# Designing a nanobody against Bacillus subtilis MdtR

The surface this nanobody covers on MdtR, an HTH-type transcriptional repressor from Bacillus subtilis, is mostly helical. It combines a patch of nonpolar side chains with a short loop carrying a glutamate, a valine and a lysine.

Target sequence: MKSADQLMSDIQLSLQALFQKIQPEMLESMEKQGVTPAQLFVLASLKKHGSLKVSEIAERMEVKPSAVTLMADRLEQKNLIARTHNTKDRRVIDLSLTDEGDIKFEEVLAGRKAIMARYLSFLTEEEMLQAAHITAKLAQAAETDEKQNMKRGNG

Starting nanobody (VHH, 118 residues): QVQLVESGGGLVQPGGSLRLSCAASGFDVGSSEMTWVRQAPGKGPEWIAVIRGNGAINRTDSTKGRFTISRDNAKNTLYLQMTSLKPEDTALYYCAKNLGSDRFYLYRGPGTQVTVSS

Computed backbone of the complex, before any changes:
């Protein structure tokens, strides 16, 4: 019988080993689809919020606005985003997903799901149900802990 | 535009030391979460160390304290000081700009090769 400390160590090592295999496959899949991690972040942000100003994206990415403007040019050239004048301030440019951008984002997510599905294929149906429950529980706990750390001002 | 350019790699004998540099542009290293990652041939990427915007540092246990991450905000440059190098440290070393605590980067550099051989 394994102790709680041994079980925690086993879980840590297994998660590390799994992520080390999955992450390069995810990156390769994105590269084949012509989307960098930074570009995916922008597409995901626009999907979630509908539209965002360049300054808002730069703040979220913690980069200079000029870096976002350059990336927006590249994404617009691929017809993945559109620029429009802000309705409240016509001097401000909003970015939003095009239909093609939404399709591309969903294709990238589907590629990531396919990779995950291959790794999960080793689980029985019951194990899959348990894994979904356990990971959701852990993800919720992590989100709650992050909110508590923000309230305390801890880094 | 965001750029990360690593330097300082090369061939070194076991027991030697190297200091890797990562020159950054397009963002401030001093307020960013920055990581060093290495990738040996035929292996997946291995996270080495992170320095957060507030200065907090975490390091992987696998290097057993032989590697130290630091930065020079005035030069907008990240460093990895490596000591007591071993053949198993042979890898491509690259820096990355992360967002948040996960190890999925937004930007990475092309890397600098470190080869430890007698």
């Amino acid at each position: 019988m394994k102790s709680a400390d041994q079980l925690m160590s086993d879980i840590q090592l297994s998660l590390q080993a799994l992520f080390q295999k999955i992450q390069p496959e995810m990156l390769e899949s994105m590269e084949k689809q012509g989307v960098t991690p930074a570009q995916l972040f922008v597409l995901a942000s626009l999907k979630k919020h509908g539209s965002l100003k360049v300054s808002e994206i730069a703040e979220r990415m913690e980069v200079k606005p000029s870096a976002v403007t350059l990336m927006a040019d590249r994404l617009e050239q691929k017809n993945l985003i559109a620029r429009t004048h802000n309705t409240k301030d016509r001097r401000v440019i909003d970015l939003s997903l095009t239909d093609e951008g939404d399709i591309k984002f969903e294709e990238v997510l589907a590629g990531r799901k396919a990779i995950m599905a291959r790794y999960l294929s080793f689980l029985t149906e019951e194990e899959m149900l348990q894994a979904a429950h356990i990971t959701a529980k852990l993800a919720q706990a992590a989100e709650t802990d992050e909110k508590q750390n923000m309230k305390r001002g801890n880094g | 535009q965001v750029q990360l350019v690593e330097s300082g790699g090369g061939l070194v004998q076991p027991g030697g030391s190297l200091r890797l540099s990562c020159a950054a542009s397009g963002f401030d290293v001093g307020s960013s979460e920055m990581t060093w990652v290495r990738q040996a041939p035929g292996k997946g990427p291995e996270w080495i160390a992170v320095i957060r915007g507030n200065g907090a540092i975490n390091r992987t246990d696998s290097t057993k304290g032989r590697f130290t991450i630091s930065r020079d905000n005035a030069k907008n440059t990240l460093y990895l000081q490596m000591t007591s190098l071993k053949p198993e440290d042979t890898a491509l070393y690259y820096c990355a700009k992360n967002l948040g605590s996960d190890r999925f980067y937004l930007y990475r550099g092309p890397g600098t090769q470190v080869t430890v051989s007698s």

Nothing here is measured in a lab: the structures are computed, and each effect is judged from a model's assessment of the interface. Numbering runs sequentially along each chain rather than following an antibody scheme.

At the start, CDR3 supplies most of the contact. Binder K97 engages target M61, E62 and V63, while binder L99 and F104 through Y107 spread over a surface that includes target L27, P37, A38, F41 and M61. Binder V2 and F27 lean on target V63. Each candidate makes substitutions in the reference, meaning the best design so far, and is compared with it.

## 1. G55->I

When it comes to G55->I, predicted binding gets better. Neither residue has a steady target contact at this CDR2 position, so the effect is probably indirect, perhaps through a less flexible loop. Elsewhere, binder W47 meets target Q23, and binder R52 takes over from K97 in the salt bridge to target E62. This candidate becomes the reference.

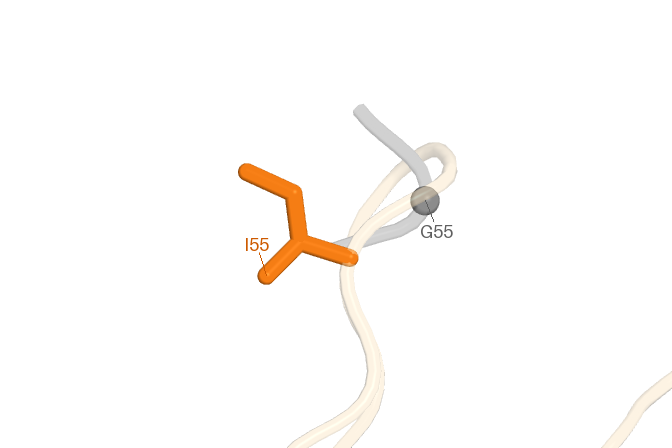
G55->I with the old binder laid onto the new pose; close-ups show old side chains in gray, new ones in orange and target residues in blue, though none is near enough to draw here. The close-ups each come from a single predicted structure, whose polar contacts are dashed; some don't hold up in repeat predictions, and the text doesn't count them.

## 2. G100->K

With G100->K on the binder, predicted affinity roughly matches the reference. The CDR3 glycine has no steady contact, and the lysine only grazes target E62. Binder K97 regains its salt bridge, but binder L106 leaves target M61, among other shifts that may cancel out. The reference stays.

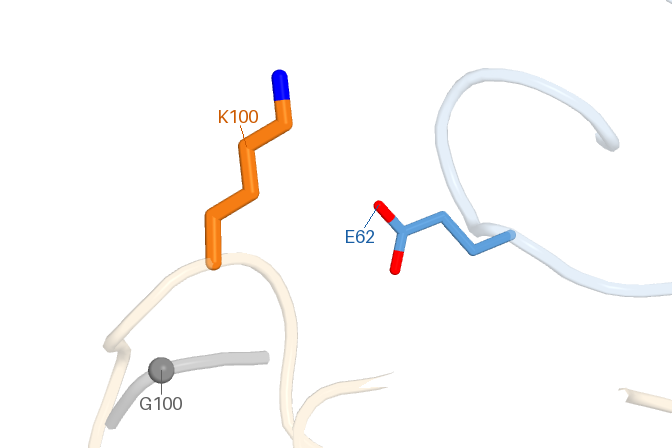
G100->K beside target E62.

## 3. E33->R, N54->G and D102->F

Bearing E33->R, N54->G and D102->F, the binder is predicted to bind with about the same strength. None of the old residues has a steady target contact. Now R33 in CDR1 forms a salt bridge with target E146 and F102 in CDR3 rests on target F19, while G54 in CDR2 stays uninvolved. Losses such as the backbone hydrogen bond between binder R103 and target Q23 may offset these gains. Nothing is kept.

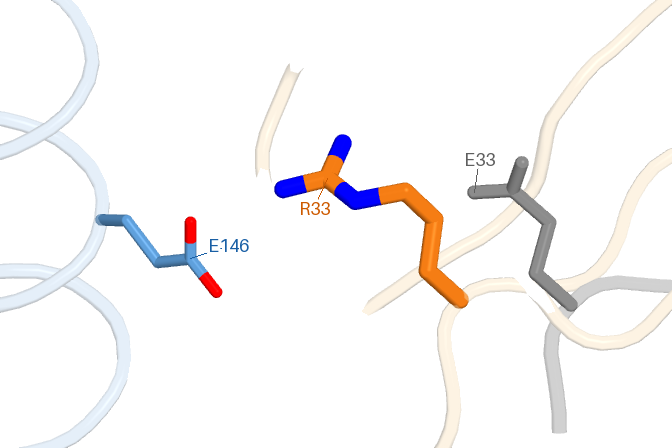
E33->R with target E146.

## 4. D102->F

D102->F alone leaves the modelled hold on the target about as it was. Like the aspartate, the phenylalanine finds no steady partner. Binder F104 reaches target R112, while binder L99 loses target M61 and binder R103 loses its backbone hydrogen bond. A ring here is apparently not enough on this background, and the reference stands.

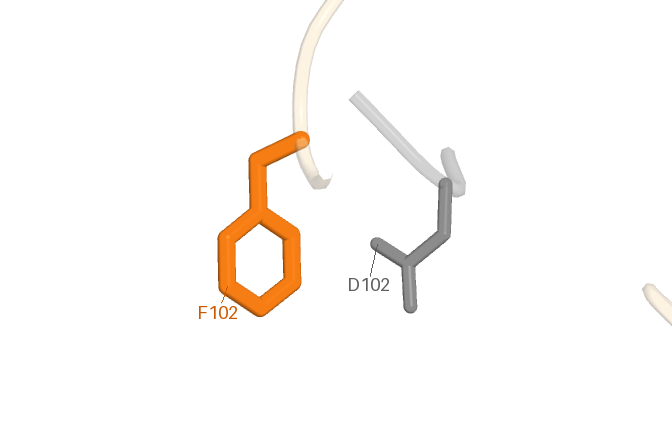
D102->F with the old binder laid onto the new pose and no target residue near enough to draw.

## 5. D28->T, D102->F and R103->P

When it comes to D28->T, D102->F and R103->P together, predicted binding improves. Where D102 had no steady contact, binder F102 now nestles against target P37, L40 and F41, a nonpolar patch well suited to a phenyl ring. Binder P103 gives up the arginine's contact with target F19 but keeps the backbone hydrogen bond to target Q23. T28 in CDR1 stays off the target, and binder K97 recovers its salt bridge.

Proline may shape CDR3 so that the ring can seat itself, but its effect cannot be separated from the threonine's. All three substitutions enter the reference.

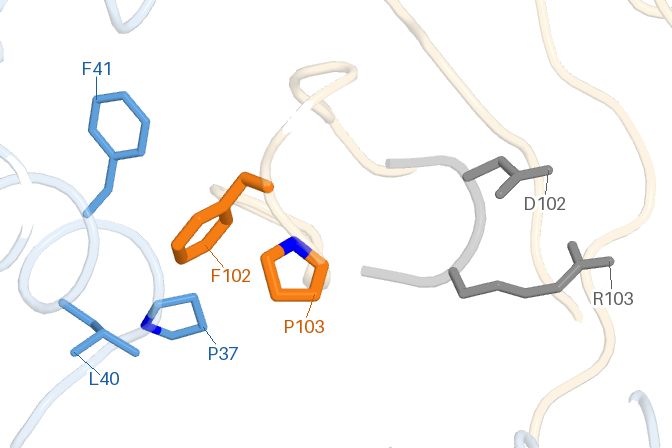
R103->P and D102->F with target P37, L40 and F41, the old binder laid onto the new pose.

## 6. T28->D, N54->G and F102->D

With T28->D, N54->G and F102->D on the binder, computed affinity falls far below the reference. Binder positions 28 and 54 have no steady contact before or after. Binder D102 trades the nonpolar patch for a salt bridge with target R112, and binder R52 and L99 both lose target E62. Losing the ring is a plausible cause, though it is not isolated here. The candidate is dropped.

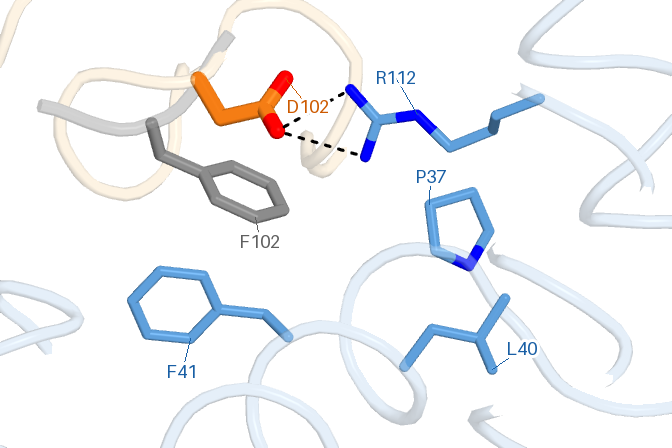
F102->D with target P37, L40, F41 and R112.

## 7. Y107->L

Bearing Y107->L, the binder is predicted to bind far less strongly. The CDR3 tyrosine lies against target A38 and M61. With leucine, the complex cannot be modelled reliably, so there are no new contacts to read. Since leucine is also hydrophobic, the site probably needs the ring's reach or flat shape. Y107 stays.

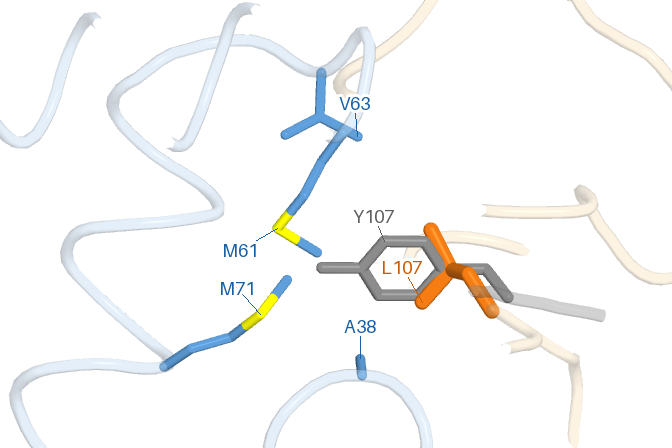
Y107->L with target A38, M61, V63 and M71.

## 8. G100->K

G100->K, now on the reference from candidate 5, leaves the predicted hold essentially as it was. Unlike the glycine, the lysine reaches target E146 and forms a salt bridge. Such pairs often barely repay the cost of shedding water and fixing a long side chain, which may be the case here. It is not adopted.

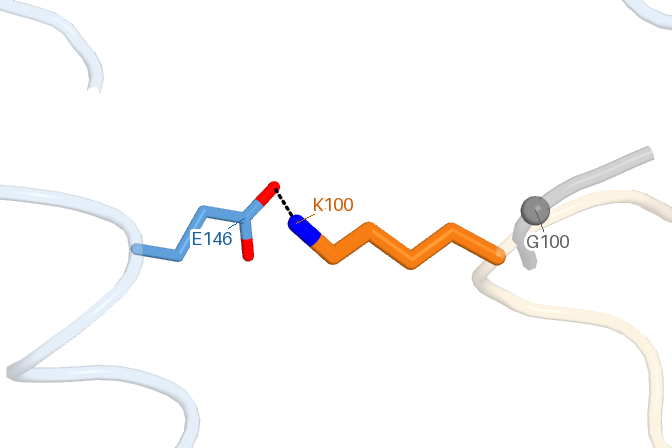
G100->K with target E146.

## 9. R52->Y, L99->R and F102->Y

As for R52->Y, L99->R and F102->Y, predicted binding gets much worse, and no trustworthy pose emerges. In the reference, binder R52 pairs with target E62, binder L99 covers target F41, M61 and E62, and binder F102 occupies its nonpolar patch. The substitutions remove a charge partner and bring a charge and a hydroxyl to largely oily surfaces. Any of these could be responsible, and none is kept.

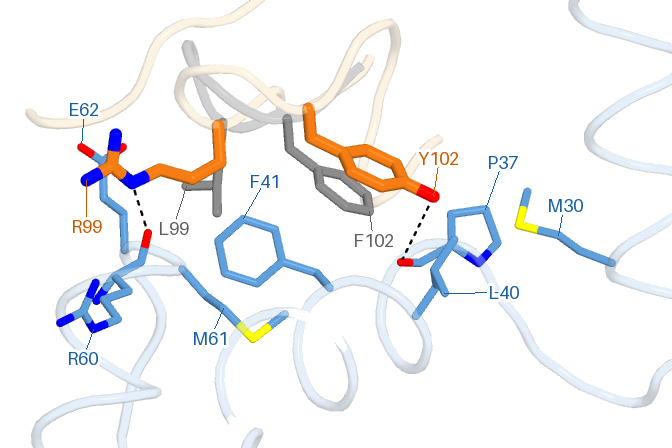
L99->R and F102->Y with target residues including P37, L40, F41, M61 and E62.

## 10. E33->Y, N98->E and P103->F

With E33->Y, N98->E and P103->F on the binder, predicted affinity decreases. Binder position 33 still only brushes target E62, and binder position 98 still lacks a steady contact. Binder F103 keeps the backbone hydrogen bond and spreads over target F19, I22, Q23 and M26, so the contacts do not explain the decline. Losing proline's rigidity or adding an acid to CDR3 might. The reference is unchanged.

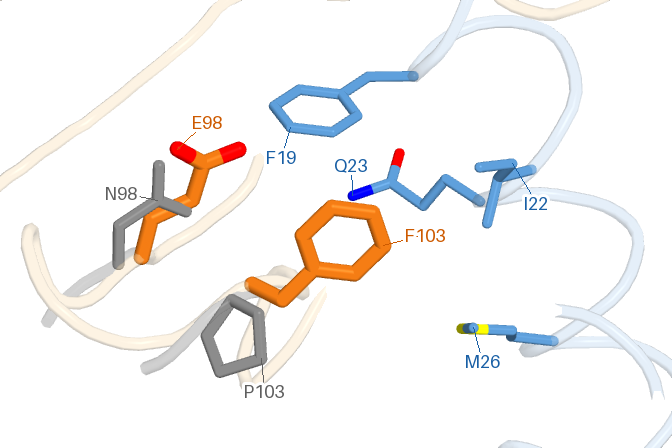
P103->F and N98->E with target F19, I22, Q23 and M26.

## 11. F102->R

Bearing F102->R, the binder is expected to bind less strongly. Arginine retains target F41 but lets go of P37 and L40, and new contacts elsewhere in CDR3 do not make up the difference. This single substitution suggests that the patch prefers a broad nonpolar face to a slender chain with a charged tip. F102 stays.

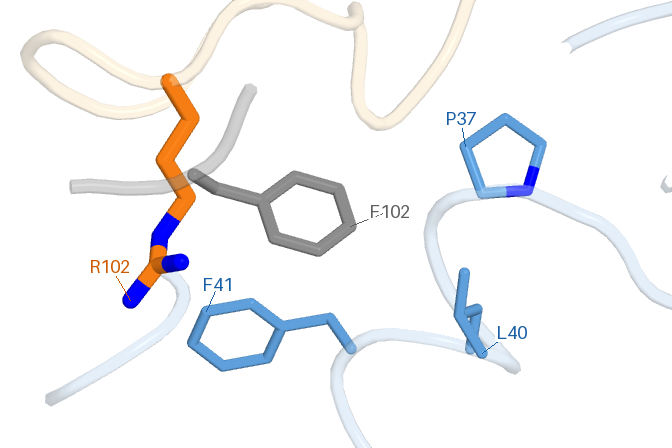
F102->R with target P37, L40 and F41.

## 12. R52->H

R52->H leaves the computed hold about where it was. The CDR2 salt bridge to target E62 disappears, and histidine makes no steady contact, while binder W47 picks up target Q20 and P24. That bridge seems dispensable, perhaps because binder K97 also pairs with the same glutamate. The reference keeps R52.

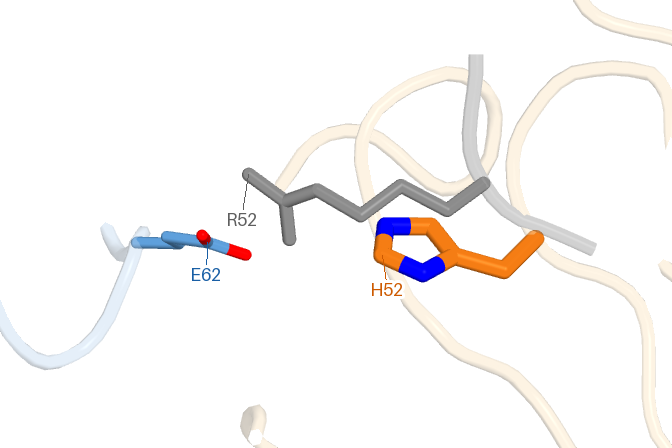
R52->H with target E62.

## 13. F27->Y and S32->Y

When it comes to F27->Y and S32->Y in CDR1, modelled binding gets far worse. Binder Y27 touches target V63 as the phenylalanine did, and binder Y32 presses on target E62, which serine only skimmed. However, binder Y105 loses target L27 and P37, and binder Y107 loses target M61. Extra bulk by the target loop may lever CDR3 away, although neither substitution is tested alone. Both are discarded.

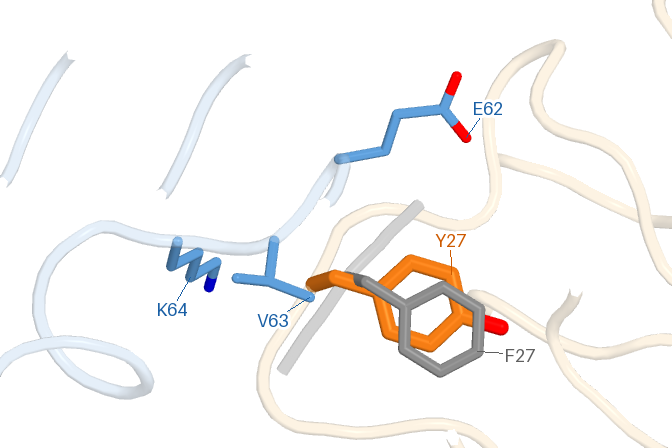
F27->Y with target E62, V63 and K64.

## 14. K97->S, L99->Y and P103->N

With K97->S, L99->Y and P103->N on the binder, predicted affinity drops sharply, and the binder has no dependable placement. Serine cannot reproduce the lysine's salt bridge to target E62, tyrosine may crowd the leucine's site by target F41 and M61, and asparagine may loosen the backbone that bonds to target Q23. Their shares of the loss are unknown, and the reference stands.

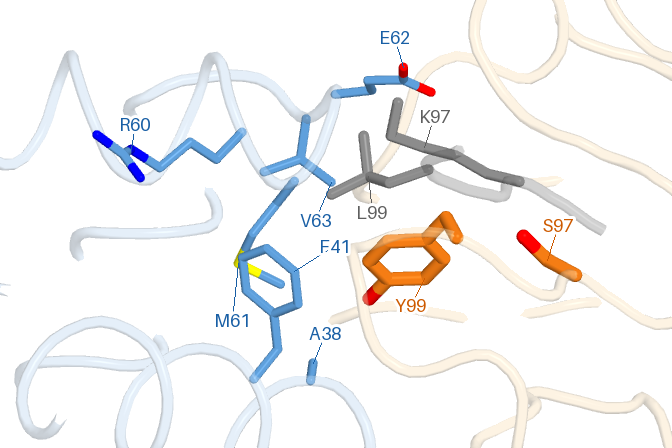
L99->Y and K97->S with target A38, F41, R60, M61, E62 and V63.

## 15. K97->I

Bearing only K97->I, the binder is predicted to bind much more weakly, again without a reliable pose. The lysine donates hydrogen bonds to the backbone of target M61 and E62, pairs with the E62 side chain and lies along V63. Isoleucine offers only nonpolar contact, so the long reach and charged amine probably matter. K97 stays.

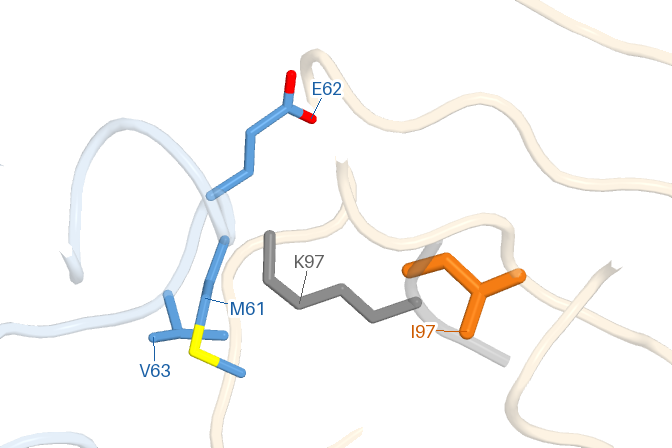
K97->I with target M61, E62 and V63.

## 16. T28->D, N98->Y and P103->F

T28->D, N98->Y and P103->F leave the predicted hold roughly as it was. Binder position 28 remains off the target, and binder Y98 lightly brushes target Q23, where asparagine had no steady contact. Binder F103 exchanges the backbone hydrogen bond for contact with target F19, while binder F102, F104 and Y105 each lose some nonpolar contact. Opposing effects may be hidden in this tie, and nothing is carried forward.

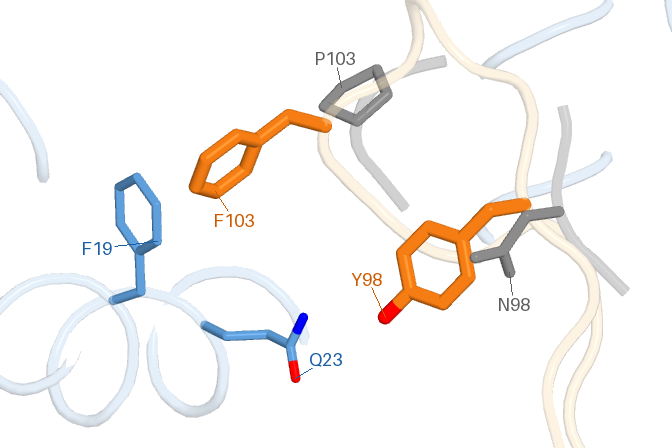
P103->F and N98->Y with target F19 and Q23.

## 17. N98->Y and G100->K

As for N98->Y with G100->K, predicted binding gets better. Neither old residue has a steady contact; now binder Y98 just reaches target Q23 and binder K100 forms a salt bridge with target E146. Because G100->K alone is neutral on this same reference in candidate 8, the tyrosine seems to make the difference, alone or with the lysine. Its faint contact hardly explains the gain, so it may act through loop shape. Both enter the reference.

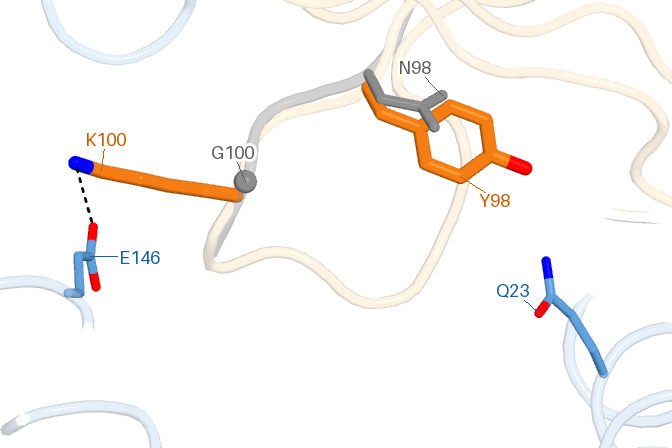
G100->K and N98->Y with target Q23 and E146.

## 18. G30->S and K100->G

With G30->S and K100->G on the binder, computed affinity about matches the reference. Position 30 in CDR1 has no steady contact either way, and glycine at binder position 100 removes the salt bridge to target E146. Unless the serine compensates, that bridge again appears to contribute little. The reference keeps G30 and K100.

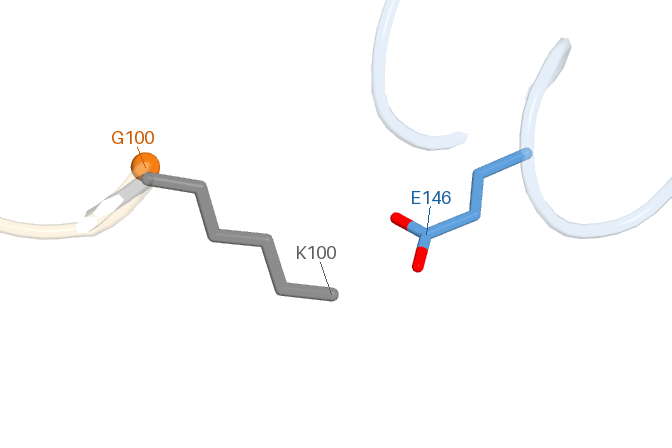
K100->G with target E146.

## The best design and what MdtR wants

Candidate 17 is the best overall, with predicted binding far better than that of the start. It carries D28->T, G55->I, N98->Y, G100->K, D102->F and R103->P, and its interface is modelled with confidence.

Final sequence: QVQLVESGGGLVQPGGSLRLSCAASGFTVGSSEMTWVRQAPGKGPEWIAVIRGNIAINRTDSTKGRFTISRDNAKNTLYLQMTSLKPEDTALYYCAKYLKSFPFYLYRGPGTQVTVSS

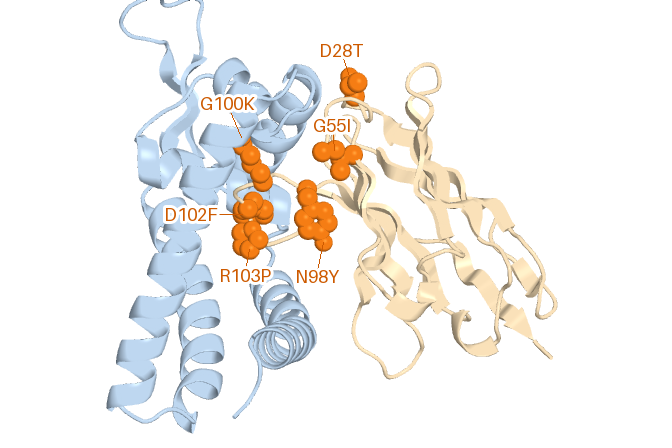
The whole final complex, with the target in pale blue, the binder in pale orange and side chains that differ from the start as orange spheres.

The predictions favor a largely hydrophobic CDR3 with a charged anchor. Single substitutions give the clearest support to three binder positions: lysine at 97 for target E62 and the nearby backbone, phenylalanine at 102 for target P37, L40 and F41, and tyrosine at 107 for target A38 and M61. Binder L99 and L106 also cover target F41 and M61, and binder F104 and Y105 cover the area around target L27, although none of these is varied alone.

They also favor binder residues that seem to act through shape: I55, Y98 in the company of K100, and P103 as part of the combination that seats F102. The salt bridges from binder positions 52 and 100 look optional, and extra contacts do not by themselves improve predicted binding.

On the binder, the predictions argue against replacing K97 with a nonpolar residue, putting a charge at 102 or trading the ring at 107 for leucine. With less certainty, since these come only in combinations, they also disfavor large polar side chains at 99 and added CDR1 bulk beside target E62 and V63.